# Shaping a nanobody against a BsuPI domain protein

The starting design is a 117-residue nanobody that sits against strands and neighbouring loops of its target, an intracellular proteinase inhibitor BsuPI domain-containing protein from Micrococcaceae.

Target sequence: MTVAAETDEKAYGPDEDPVLSLVVRNEGTEPCTVNVGTSQMEFVLTRADERVFSSIDCQQSSQDLQRTIAPGGEERATFEWSRKRSVPGCTPVDQDPAAGGYTLTTRLGARSSDPVEFTLQ

Starting binder: QVQLVESGGGLVQAGGSLRLSCAASGITSGINEMAWYRQDPGKQRALVARIYVKDSTDYDDSVKGRFTISRDNAKNTVHLQMNSLKPEDTAVYYCNALDILRGADYWGQGTQVTVSS

Numbering is sequential along each chain, not by an antibody scheme. The binder's CDR3 loop rests against target Phe43, Phe53 and Phe79, and its backbone hydrogen-bonds to Thr38 and the Gln59–Gln63 stretch. CDR1 reaches target Thr78, while CDR2 covers Val19 and forms salt bridges with Asp8 and Glu75. All structures and outcomes here are computed predictions, untested by experiment.

Each candidate is compared with the baseline, the best design up to that point, and its substitutions are discarded unless it improves on it.

## CDR3 and its neighbouring loops

If Tyr52Phe/Asp55Arg/Gly103Ala were adopted, would it be worth keeping?

Result: No, predicted binding declines sharply. Binder Tyr52 lies against target Thr78, Asp55 has no stable partner, and the Gly103 backbone bonds to target Thr38, Ser62 and Gln63. The candidate cannot be placed reliably, and no single substitution can be blamed.

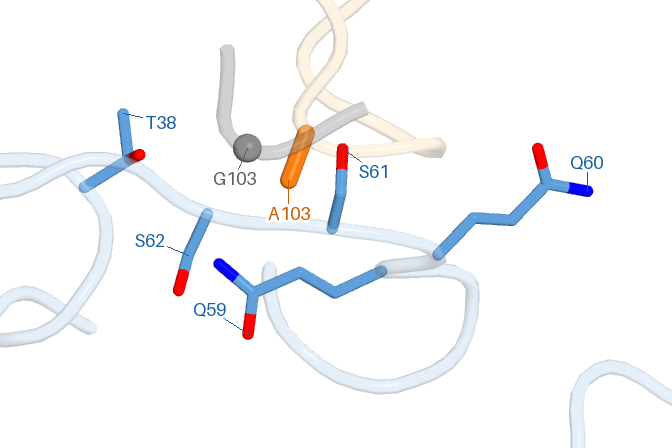
Gly103Ala, with the old residue in gray, the new in orange, and target residues including Thr38 and Ser62 in blue. Only one of the repeated predictions is pictured each time, with dashes for its possible hydrogen bonds; the text counts only contacts that most of the models share.

Should you prioritize Glu33Gln/Arg102His/Ala104Gln when choosing binders to make?

Result: Yes, predicted binding rises, and this becomes the baseline. Binder Gln33 preserves the hydrogen bond to the target's Thr78 backbone. Where Ala104 only grazed the target, the longer, polar Gln104 bonds to Ser61 and Gln63. Binder Ile100 gains contact with target Ala77, although CDR3 gives up backbone bonds from positions 101, 102 and 103. The new bonds may compensate, but no substitution is tested alone.

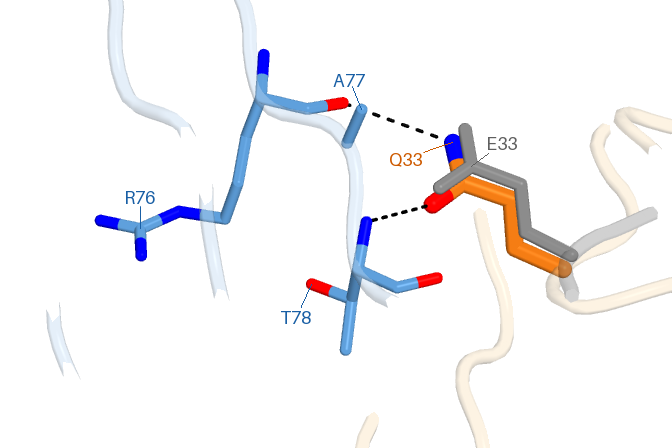
Glu33Gln beside target Arg76, Ala77 and Thr78.

Would you keep the Gly103Arg variant or drop it?

Result: Drop it; modelled binding suffers badly. Binder Gly103 holds target Thr38 through its backbone, and with arginine no dependable pose emerges. So close an approach probably leaves little room for a side chain.

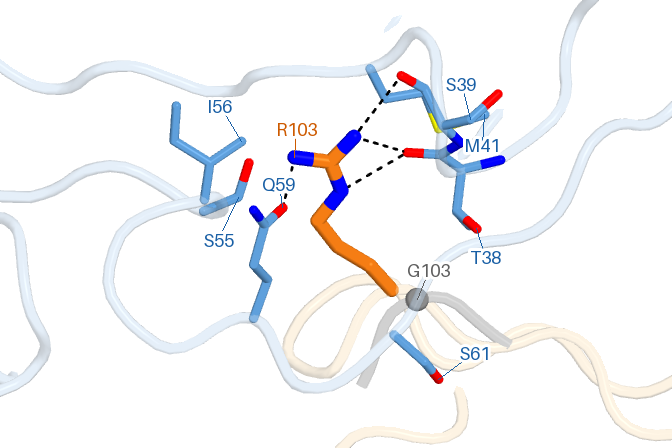
Gly103Arg among target Thr38, Met41, Ser55 and Gln59.

Does Lys54Phe undermine what the baseline does well?

Result: Yes, it severely undermines predicted binding. Binder Lys54 pairs with target Asp8 and leans on Val19, whereas the variant has no settled placement. Losing the positive charge, or accommodating a rigid ring, could be responsible.

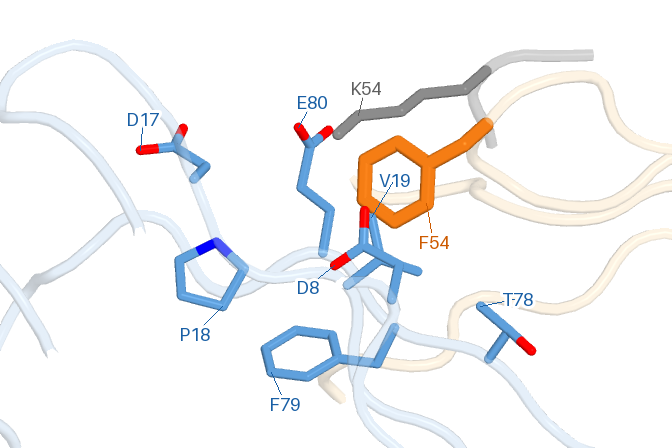
Lys54Phe laid onto the baseline pose, near target Asp8, Val19 and Glu80.

If the binder carried Leu98Asp/Leu101Phe/Gly103Phe, would it be expected to bind more strongly?

Result: No, it is predicted to weaken greatly. Binder Leu98 covers target Ala77, Leu101 meets Ser55 and Phe79, and Gly103 bonds to Thr38. No convincing complex remains; charge at a nonpolar contact and added bulk are both plausible causes.

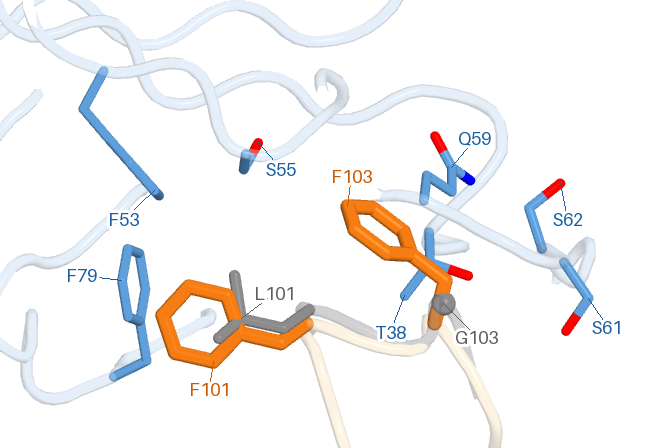
Gly103Phe and Leu101Phe with target Thr38, Phe53, Ser55 and Phe79.

## Around the target's Val19 and Phe79

Would Val53Thr be worth keeping if adopted?

Result: No, computed binding declines. Binder Val53 rests on target Val19, while the similarly sized threonine instead hydrogen-bonds to Glu80. Binder Asn32, Ile100 and Leu101 also lose packing, suggesting that the polar bond does not repay the lost fit.

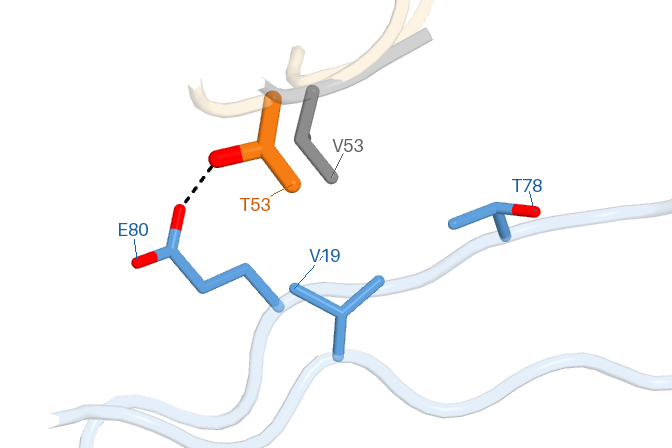
Val53Thr near target Val19, Thr78 and Glu80.

Does the reversion His102Arg deserve priority?

Result: Not particularly; predicted binding is about the same, so histidine stays. Binder His102 only brushes target Gln59 and Ser61, and arginine restores a backbone bond to Ser61. The earlier gain therefore probably comes from Glu33Gln, Ala104Gln or both.

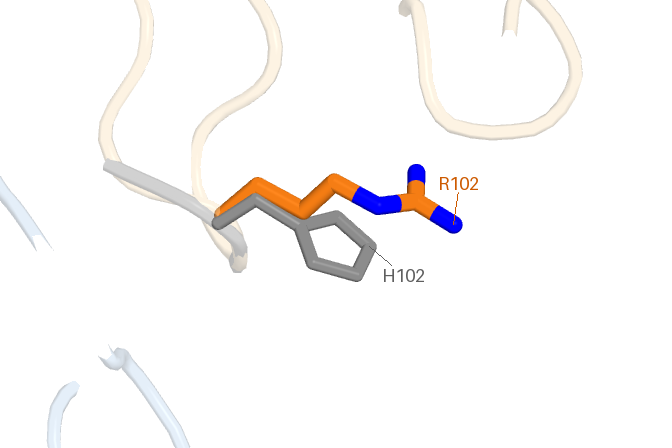
His102Arg, with no target residue close enough to draw.

Would you keep or drop Asn32Glu/Arg50Tyr/Leu101Tyr?

Result: Drop it; expected binding suffers heavily. Binder Asn32 and Leu101 both touch target Phe79, and Arg50 pairs with Glu75. The candidate's placement is too uncertain for contacts to explain the loss.

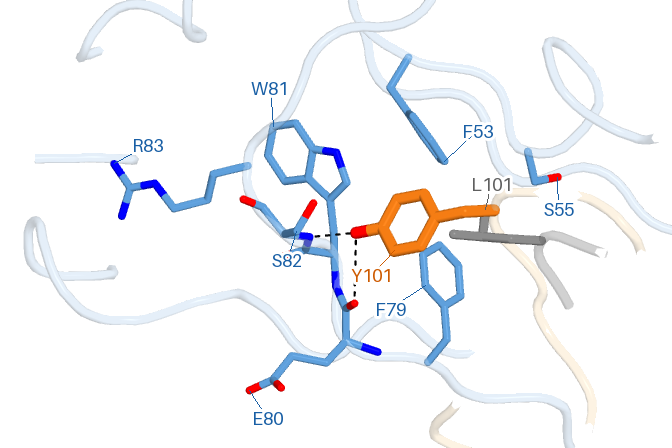
Leu101Tyr beside target Phe53, Ser55 and Phe79.

Does Leu98Phe/Leu101His/Gly103Leu undermine the baseline's strengths?

Result: Yes, predicted binding is far worse. The baseline's contacts with target Ala77, Phe79 and Thr38 give way to an unresolved pose. This fits a need for glycine at binder position 103, though the added rings may contribute.

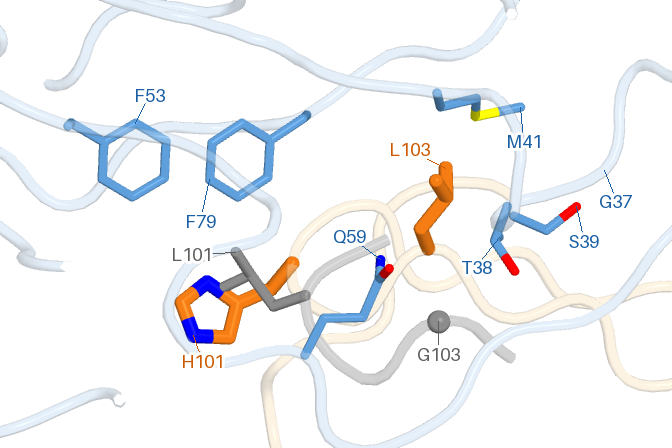
Gly103Leu and Leu101His laid onto the baseline pose, near target Thr38, Phe53 and Phe79.

With Asn32Val, would modelled binding get stronger?

Result: Yes, it strengthens in the model, and Val32 joins the baseline. Binder Asn32 touched target Phe79, yet valine has no lasting contact. Instead, binder Val53 gains Phe79, while Leu101 leaves target Ser55. The benefit seems indirect, perhaps through better nonpolar packing by CDR2.

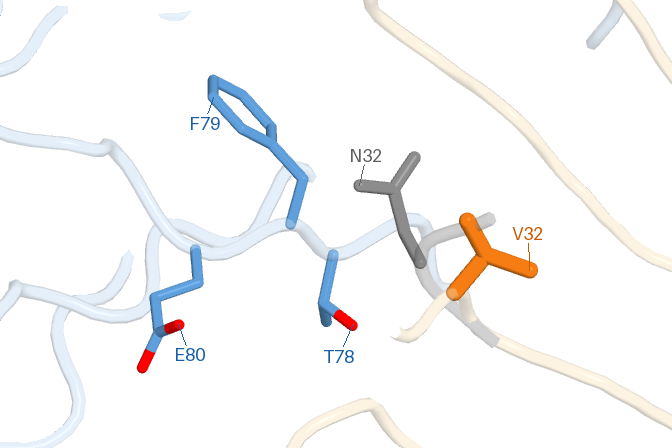
Asn32Val near target Thr78, Phe79 and Glu80.

## The target strand from Glu75 to Glu80

If Tyr52Phe/Ile100Leu/Gln104Asn were adopted, would it merit keeping?

Result: No, predicted binding declines steeply. Binder Tyr52 lies on target Arg76 and Thr78, Ile100 nestles among Phe43, Ala77, Thr78 and Phe79, and Gln104 bonds to Ser61 and Gln63. Removing a hydroxyl, moving a branch and shortening an amide side chain look conservative, yet together they leave no reliable pose.

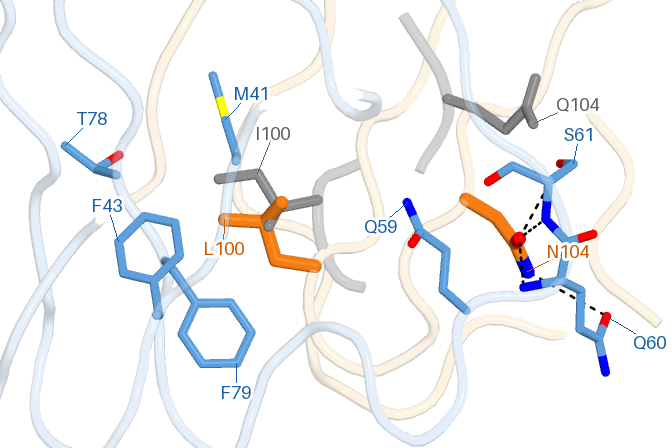
Ile100Leu and Gln104Asn with target Phe43, Ser61 and Phe79.

Should Arg50His be a priority to make?

Result: There is no particular reason; computed binding is essentially unchanged, and arginine stays. Binder Arg50 forms a salt bridge with target Glu75, which histidine scarcely reaches. That bridge apparently adds little.

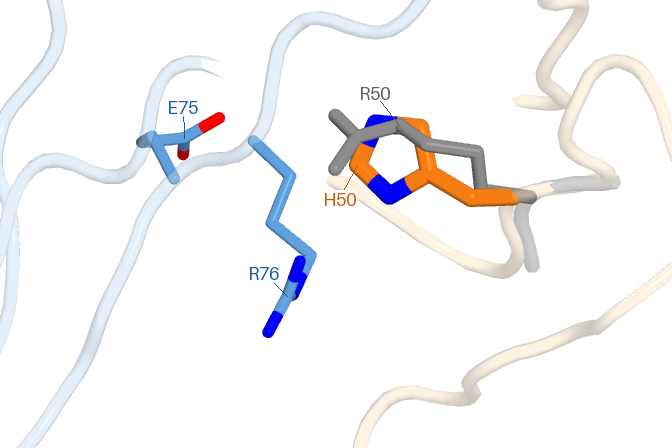
Arg50His beside target Glu75 and Arg76.

## The CDR3 tip and the CDR2 flank

Is Gly103Glu one to keep or to drop?

Result: Drop it; predicted binding suffers greatly. Binder Gly103 makes backbone bonds to target Thr38 and Gln63, while the glutamate variant finds no clear placement. Since arginine also fails, size or backbone geometry is a likelier cause than the sign of the charge.

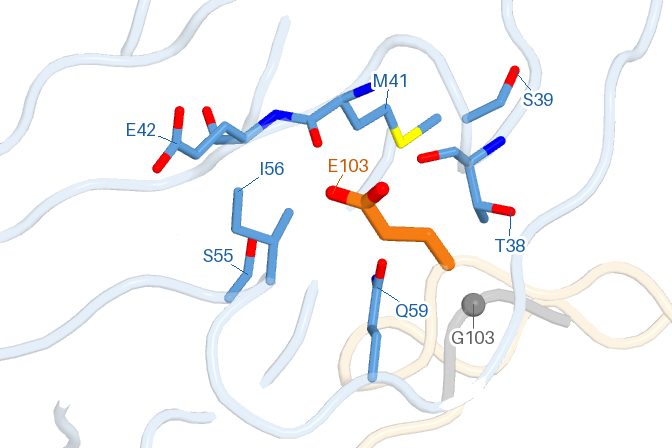
Gly103Glu laid onto the baseline pose, near target Thr38, Met41 and Gln59.

Does Val53Gln undermine what the baseline achieves?

Result: Yes, modelled binding falls a long way. Binder Val53 touches target Val19 and Phe79, but glutamine retains only Val19. Binder Lys54 also loses Val19, and Gly103 its bond to target Gln63. As with threonine, a polar group seems ill suited to this greasy patch.

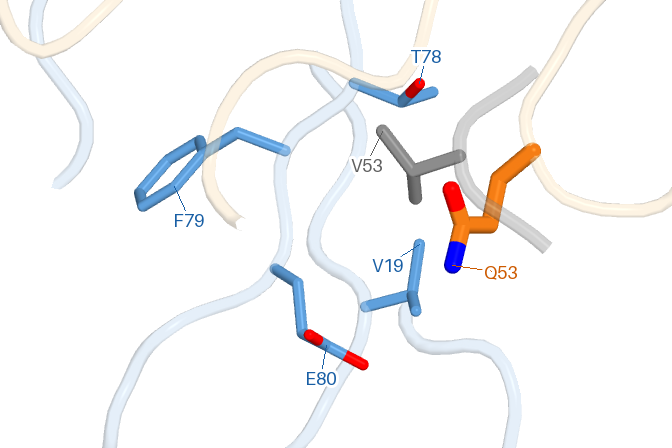
Val53Gln near target Val19, Phe79 and Glu80.

If the binder carried Leu101Ser, would predicted binding strengthen?

Result: Yes, it is predicted to be much stronger, and this becomes the baseline. Serine touches target Phe79 as leucine did, but nearby bonds rearrange. Binder Gly103 trades target Thr38 and Gln63 for Ser55 and Gln59, binder Asp105 gains a hydrogen bond to Thr38, and binder Ile100 loses its bond to Gln59. The smaller side chain may let CDR3 settle more favorably.

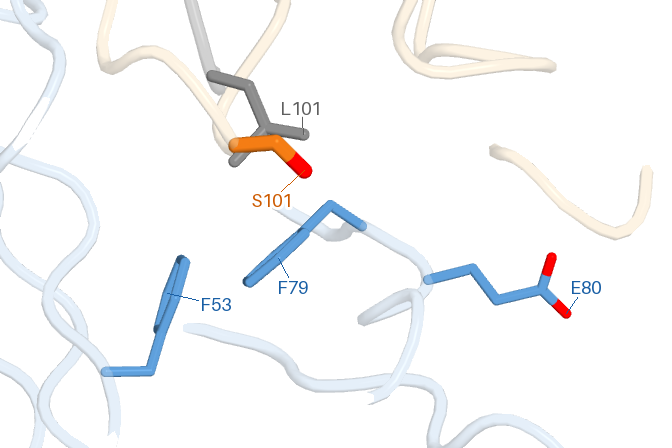
Leu101Ser beside target Phe53, Phe79 and Glu80.

Would Gln33Tyr/Val53Asn/Leu98Gln be worth adopting?

Result: No, expected binding declines drastically. Binder Gln33 bonds to the target backbone at Arg76 and Thr78, while binder Val53 and Leu98 cover nonpolar spots. The candidate has no trustworthy pose. Replacing the amide with a ring and making both packing residues polar could each matter.

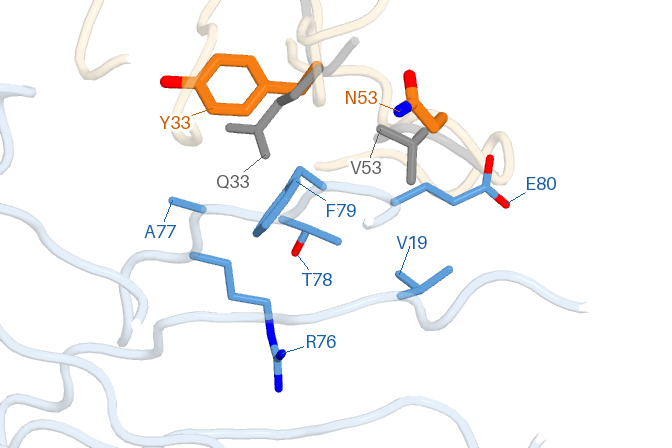
Val53Asn and Gln33Tyr laid onto the baseline pose, near target Val19, Arg76 and Thr78.

Should you prioritize Gln33Asn/Gly103Phe/Asp105Trp?

Result: No, deprioritize it; predicted binding falls sharply. Binder Gln33 bonds to the target strand, Gly103 to target Ser55 and Gln59, and Asp105 to target Thr38 and Gln63. No arrangement is convincing afterwards. Losing glycine may suffice, so the other substitutions cannot be judged separately.

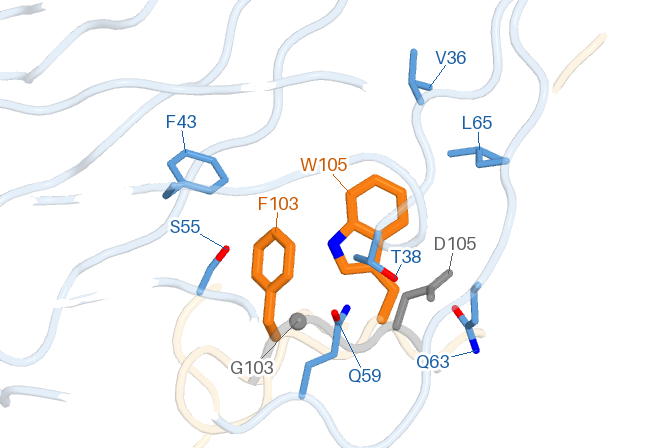
Gly103Phe and Asp105Trp among target Thr38, Ser55, Gln59 and Gln63.

On the Ser101 baseline, would you keep Arg50His or drop it?

Result: Either way; modelled binding hardly shifts, and the baseline stands. Binder Arg50 pairs with target Glu75 but also lies near the positive Arg67. Histidine only skims Glu75, so losing the attraction may be offset by shedding the repulsion.

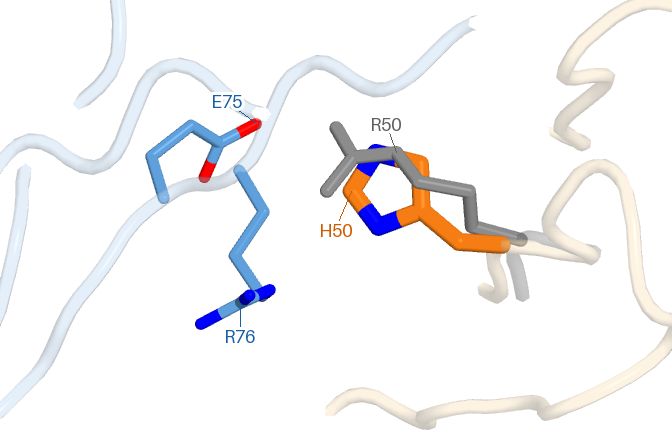
Arg50His with target Glu75 and Arg76.

## The whole interface

The best design overall carries Asn32Val/Glu33Gln/Leu101Ser/Arg102His/Ala104Gln. Its interface is modelled with confidence, and it is predicted to bind far better than the start.

Final binder: QVQLVESGGGLVQAGGSLRLSCAASGITSGIVQMAWYRQDPGKQRALVARIYVKDSTDYDDSVKGRFTISRDNAKNTVHLQMNSLKPEDTAVYYCNALDISHGQDYWGQGTQVTVSS

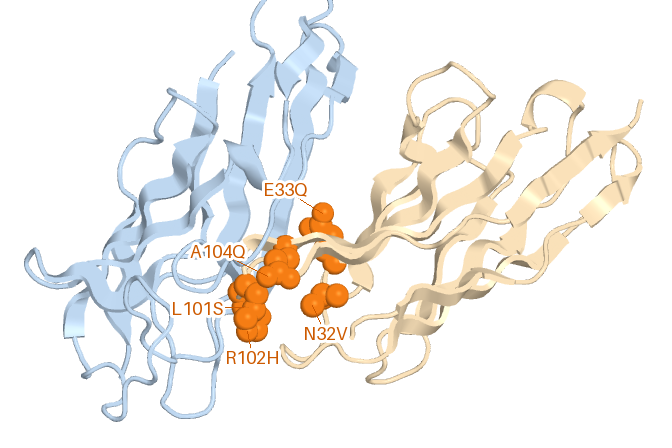
The final complex, with the target pale blue, the binder pale orange and side chains that differ from the start as orange spheres.

The predictions favor nonpolar packing around target Phe79, bordered by hydrogen bonds. Binder Ile100 lies against target Phe43 and Phe79, Leu98 covers Ala77, and Val53 spans Val19 and Phe79. The binder's Gln33 amide holds the target strand's backbone, and its Asp105 carboxylate bonds to target Thr38. Of these positions, only 53 is varied alone, and it prefers a compact, nonpolar side chain.

Elsewhere on the binder, the predictions favor glycine at 103, a small serine at 101, valine at 32 and lysine at 54, which now pairs with target Glu80. Positions 50 and 102 accept either arginine or histidine. The changes to avoid are a side chain at 103, a polar residue at 53 and phenylalanine at 54, with weaker evidence against bulky rings at 101.